Interviewer: The target is a DUF460 domain-containing protein from a Candidatus Woesearchaeota archaeon.

Target sequence: MTGYRKQLIIGIDPGTTTAYAILSIDGQLITLKSSKQLKLDSIVRETHQEGIPLIVGTDRRKCPEMVSKFAAKTGATKAIPDYDLSGIEKNAVTKGFDAKNAHQKDALAAAFIAYKQYEALLKRIDKALIKEGKQELSEEVKSIVITKKISIKKAVNMIEESLPLVRSY

Starting binder sequence: MSKILERYKEYPNPYFALVYEYALAKSDKEFEKEVEEFLDELSKEEFKNFKKRYLIHANGLKFDEIVLKAFKKREERE

Designer: Every structure and binding outcome here comes from computation, not experiment.

Interviewer: In the first round, what do E to Q at position 10 and R to K at position 53 do to binding?

Designer: They are predicted to weaken it. Neither the start nor this variant has a reliable placement on the target, so contacts can't explain why. The start remains the running best.

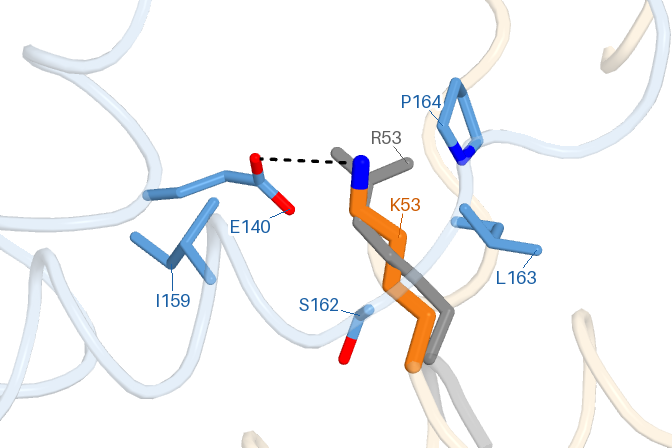
R to K at binder position 53, with the old side chain gray, the new one orange, and target residues including E140, S162 and L163 blue. Each close-up shows one of several predicted models, with close polar atoms joined by dashes; the text follows the consensus of the predictions, so the two can differ.

Interviewer: Should N to R at position 13 be avoided?

Designer: Not necessarily; it's predicted to be about neutral. With a long, positive side chain in this loop, the binder's placement is still uncertain, and N13 stays.

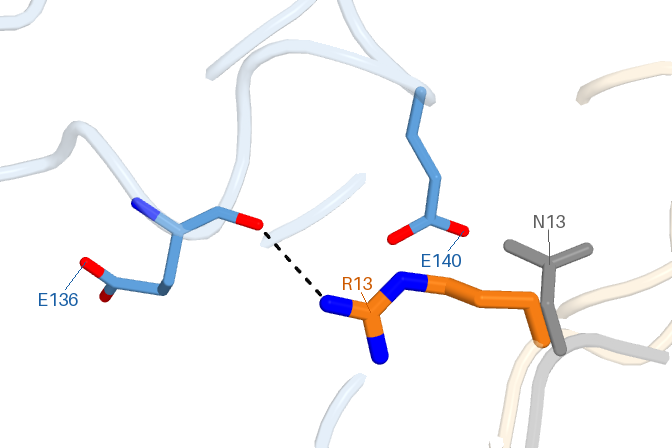
N to R at position 13, with target E136 and E140.

Interviewer: What do R to I at position 53 and H to F at position 57 do to affinity?

Designer: They lower predicted affinity. Both make helix 4 more hydrophobic, but without a dependable pose I can't point to a lost interaction. Neither is kept.

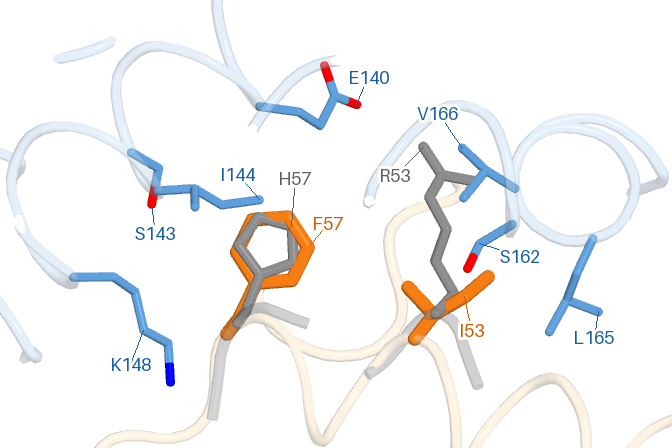
R to I at position 53 and H to F at position 57, with target E140, I144 and S162.

Interviewer: Do F to Y at position 16 and I to V at position 56 compromise binding relative to the running best?

Designer: No, they're a predicted improvement, and a definite pose emerges. Y16, in helix 2, rests against target I52. V56, in helix 4, meets the target's hydrophobic I144 and M158, while its backbone hydrogen-bonds to target K148. The added hydroxyl, the smaller side chain or both could be responsible. Both carry forward.

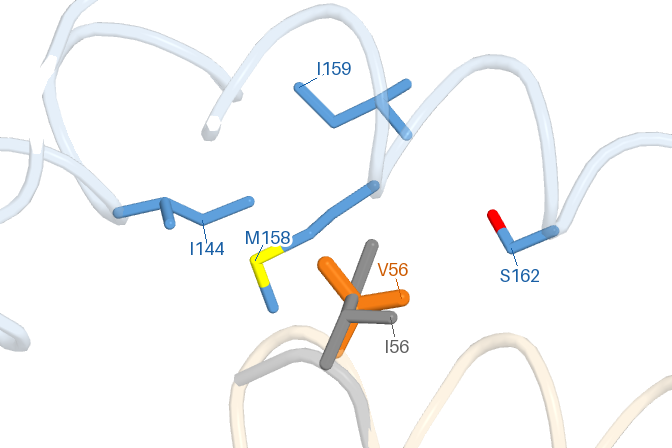
I to V at position 56, with target I144, M158, I159 and S162.

Interviewer: What does L to N at position 61 do to binding?

Designer: It weakens modelled binding. The loop leucine only grazes target A72 and G75. Asparagine sits against G75, but binder V19 loses its contact with target T74. A polar amide may gain little beside such small residues. L61 stays.

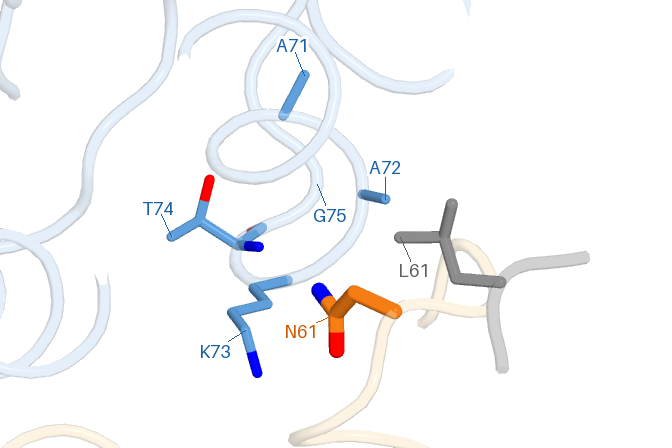
L to N at position 61, with target A71 through G75.

Interviewer: Should E to S at position 10 together with V to F at position 19 be avoided?

Designer: Yes, predicted binding drops sharply. E10, in helix 1, had been brushing target M1 and T2, and V19, in helix 2, lay against target T74. Now the pose is uncertain. Phenylalanine may be too bulky there, though the serine could share the blame. Both are dropped.

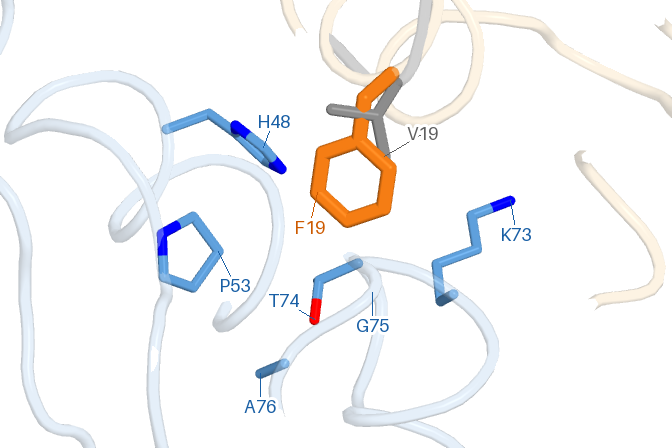
V to F at position 19, overlaid on the earlier design's pose, with target H48, K73 and T74.

Interviewer: What does V to N at position 19 do to affinity?

Designer: It raises predicted affinity substantially. Asparagine keeps valine's contact with target T74, adds packing against H48, and hydrogen-bonds to both H48 and the backbone of K73. A compact amide seems to satisfy polar groups that valine cannot. N19 joins the running best.

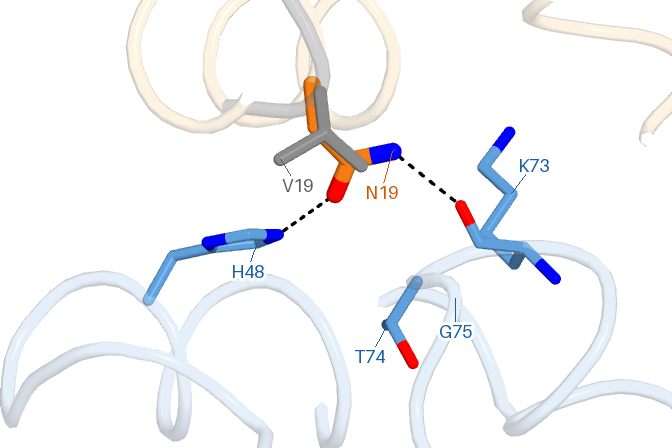
V to N at position 19, with target H48, K73, T74 and G75.

Interviewer: Does Y to T at position 16 compromise binding?

Designer: Yes, severely, in the prediction. Tyrosine now lies against target R5 and I52 and hydrogen-bonds to the H48 backbone; threonine retains only I52. Binder A23 picks up target H48, but binder Y11 loses I52, and N19 loses K73 and T74. The long ring probably helps seat its neighbors, so Y16 stays.

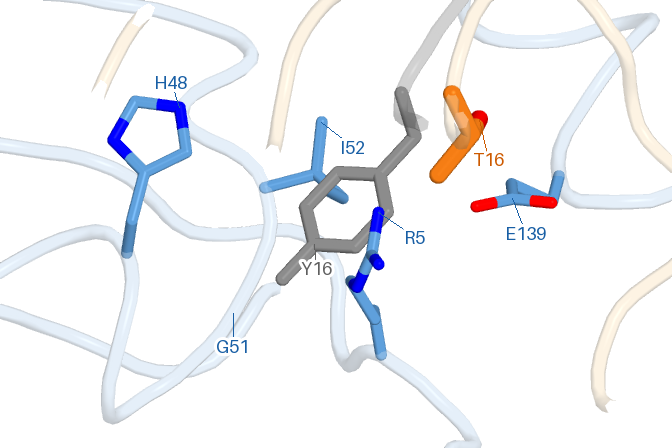
Y to T at position 16, with target R5, H48 and I52.

Interviewer: What do Y to R at position 22 and R to H at position 53 do to binding?

Designer: They greatly weaken predicted binding, leaving no trustworthy pose. Y22, in helix 2, had rested on target K73. R53 had formed a salt bridge with target E140, hydrogen-bonded to S162, and leaned on S162 and L163. Arginine might repel K73, and histidine is shorter and mostly uncharged, so either could matter. Neither is kept.

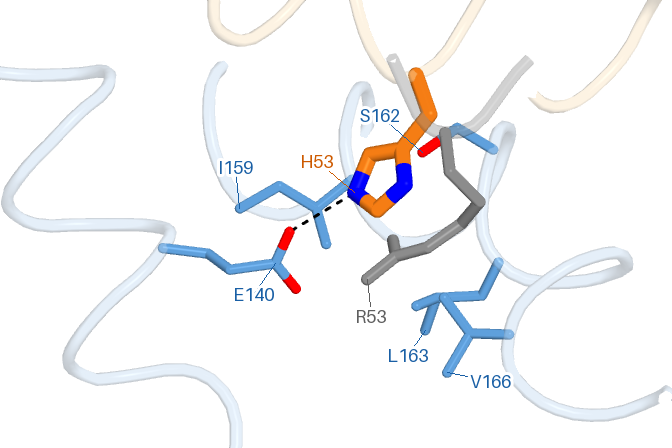
R to H at position 53, with target E140, S162 and L163.

Interviewer: Should L to Y at position 61 be avoided?

Designer: Yes, computed binding falls steeply. Tyrosine presses against target A71, A72 and G75, which leucine only skims. The contacts don't explain the loss, but closer packing is evidently no guarantee. L61 stays again.

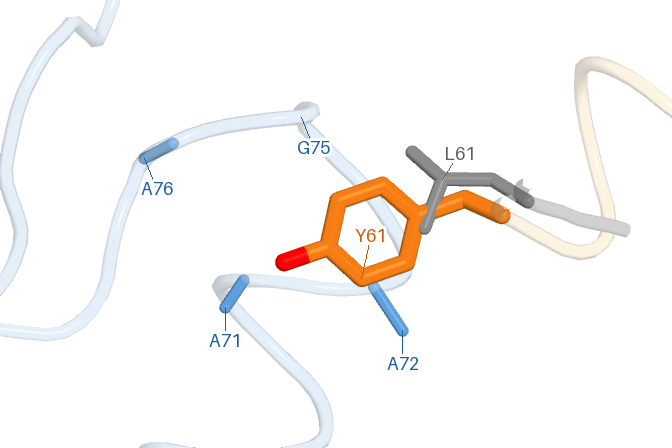
L to Y at position 61, with target A71, A72, G75 and A76.

Interviewer: What do Y to E at position 22 and V to Q at position 56 do to affinity?

Designer: They lower predicted affinity a great deal, and the placement becomes unreliable. The binder gives up its ring against target K73 and puts a polar amide where valine met target I144 and M158. Either could be costly, and both are discarded.

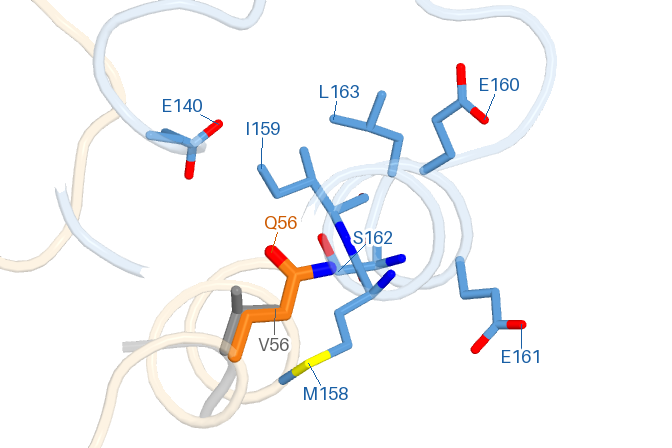
V to Q at position 56, overlaid on the earlier design's pose, with target E140, M158 and S162.

Interviewer: On the current running best, do R to I at position 53 and H to F at position 57 compromise binding?

Designer: Yes, they're again predicted to weaken it. I53 touches target V166 but gives up arginine's salt bridge to E140 and its contacts with S162 and L163. F57 lies against target E140 and I144 as histidine did, but cannot hydrogen-bond to E140. Binder A23 and V56 gain contacts while L24 loses target R45. Depriving E140 of these polar partners is a plausible cause. The pair is dropped.

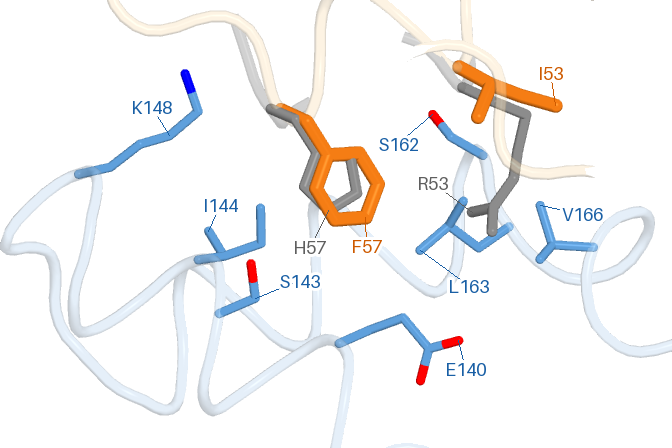
R to I at position 53 and H to F at position 57, with target E140, I144, S162 and V166.

Interviewer: What do A to P at position 58 and E to L at position 78 do to binding?

Designer: They strengthen predicted binding. Proline keeps alanine's backbone hydrogen bond to target K148, and position 78, at the binder's tip, has no lasting target contact either way. Proline might stiffen its loop, but the contacts don't show which mutation helps. Both carry forward.

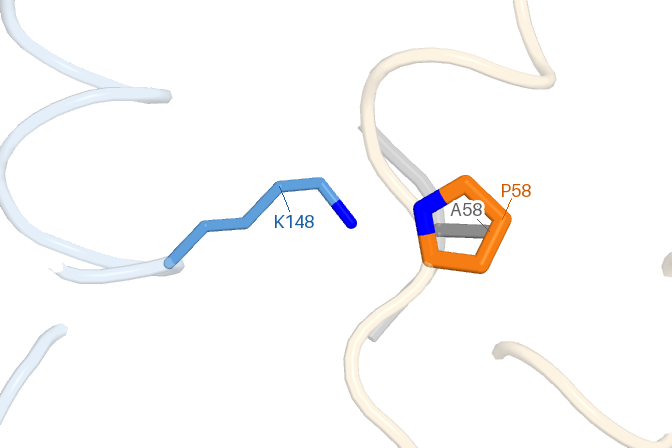
A to P at position 58, with target K148.

Interviewer: Should L to E at position 5 with F to K at position 63 be avoided?

Designer: Yes, predicted binding drops. Neither position, in helices 1 and 5, steadily touches the target. Yet binder Y11 loses target Y4 and I52, and binder Y20 gains a hydrogen bond to the target's H48 backbone while Y16 loses its own. Replacing hydrophobic residues with charges may disturb the binder's own packing. Neither is kept.

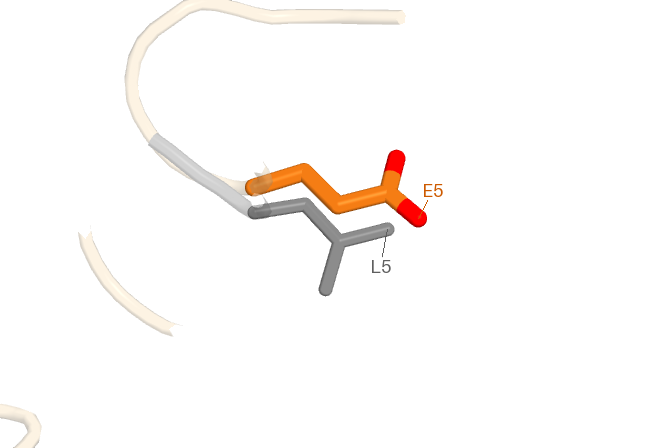
L to E at position 5, with no target residue near enough to draw.

Interviewer: What do N to F at position 19 and K to N at position 52 do to affinity?

Designer: Modelled affinity falls sharply, and the pose is no longer dependable. Phenylalanine cannot reproduce N19's side-chain hydrogen bonds. K52, in helix 4, had touched target S162 and hydrogen-bonded to the E161 backbone, which asparagine may be too short to reach. Both F19 variants fare badly, but each carries another mutation. The running best stands.

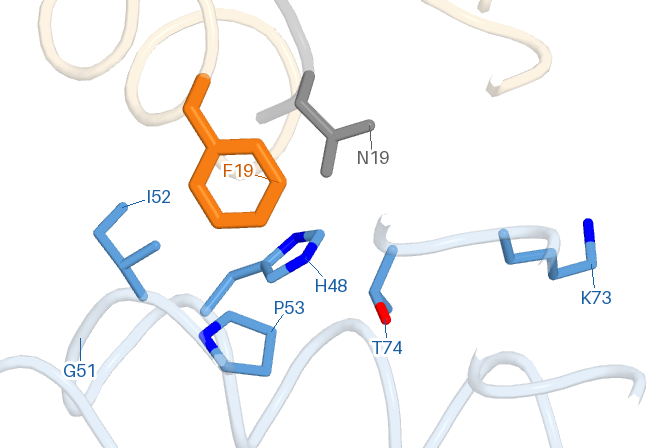
N to F at position 19, with target H48, K73 and T74.

Interviewer: Do Y to R at position 16 and N to R at position 49 compromise binding?

Designer: Yes, the predicted loss is large. Like threonine, R16 keeps only target I52. In helix 4, R49 loses asparagine's faint touch on target P164. Binder Y11 also loses target R5, and N19 its hydrogen bond to H48. Losing the tyrosine probably matters again, though R49 may contribute. Both are dropped.

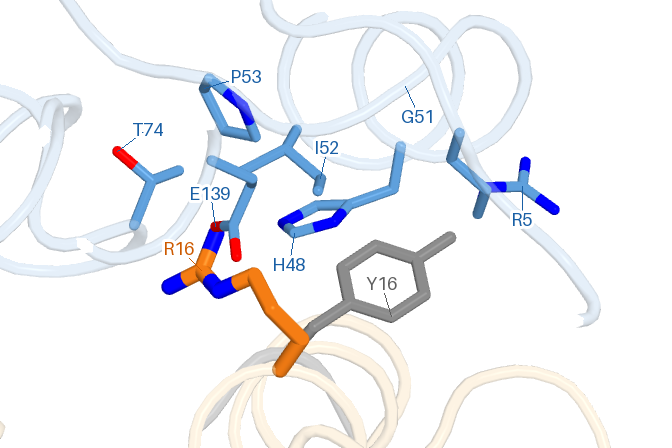
Y to R at position 16, with target R5, H48 and I52.

Interviewer: What do E to K at position 10 and P to N at position 58 do to binding?

Designer: Nothing notable; predicted binding holds steady. E10 had a salt bridge with target R5 and a backbone-to-backbone hydrogen bond with G3, whereas lysine just brushes G3. N58 preserves the backbone bond to target K148. The salt bridge and proline look dispensable, unless the mutations offset each other. The running best is unchanged.

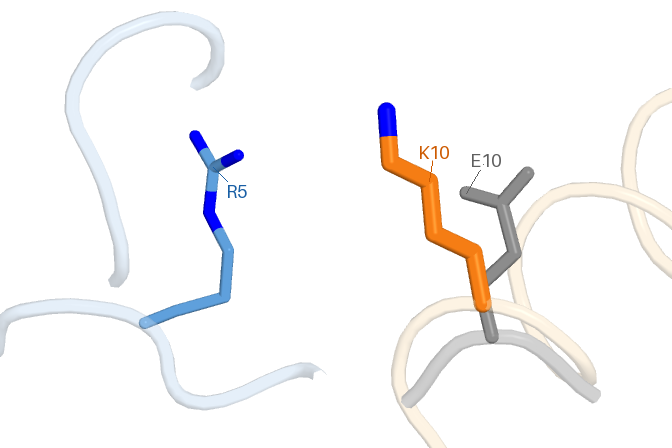
E to K at position 10, with target R5.

Interviewer: Which design is best overall?

Designer: The one with F to Y at position 16, V to N at position 19, I to V at position 56, A to P at position 58 and E to L at position 78. It has a confidently modelled interface and is predicted to bind far better than the start.

Final binder sequence: MSKILERYKEYPNPYYALNYEYALAKSDKEFEKEVEEFLDELSKEEFKNFKKRYLVHPNGLKFDEIVLKAFKKREERL

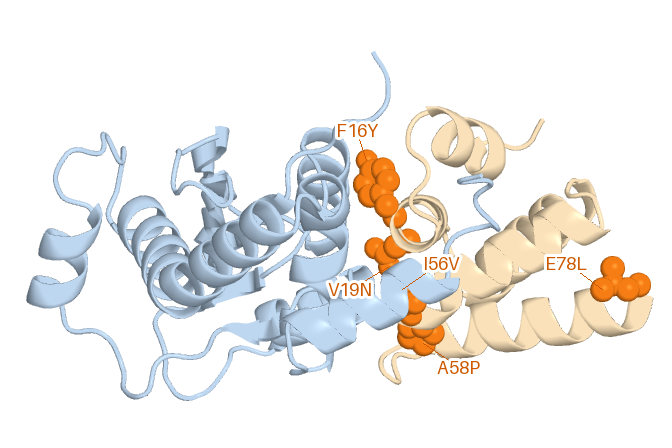
The final complex, with the target pale blue, the binder pale orange, and side chains that differ from the start as orange spheres.

Interviewer: What does this target want from a binder?

Designer: The predictions favor precise hydrogen bonding around target H48. The clearest evidence is for a compact amide at binder position 19, bridging H48 and the K73 backbone, and tyrosine at 16, spanning target R5, I52 and the H48 backbone. Binder Y11, Y20 and Y22 add aromatic packing nearby.

On helix 4, they favor polar partners for target E140, supplied by R53 and H57, and a small hydrophobic residue at 56 against target I144 and M158, though that evidence comes from paired mutations. Position 58 bonds to target K148 through its backbone and seems more tolerant.

They disfavor threonine at 16 and asparagine or tyrosine at 61. Less certainly, they argue against arginine at 16, phenylalanine at 19, charges at 22, glutamine at 56, hydrophobic replacements for R53 and H57, and charges in place of the binder's L5 and F63.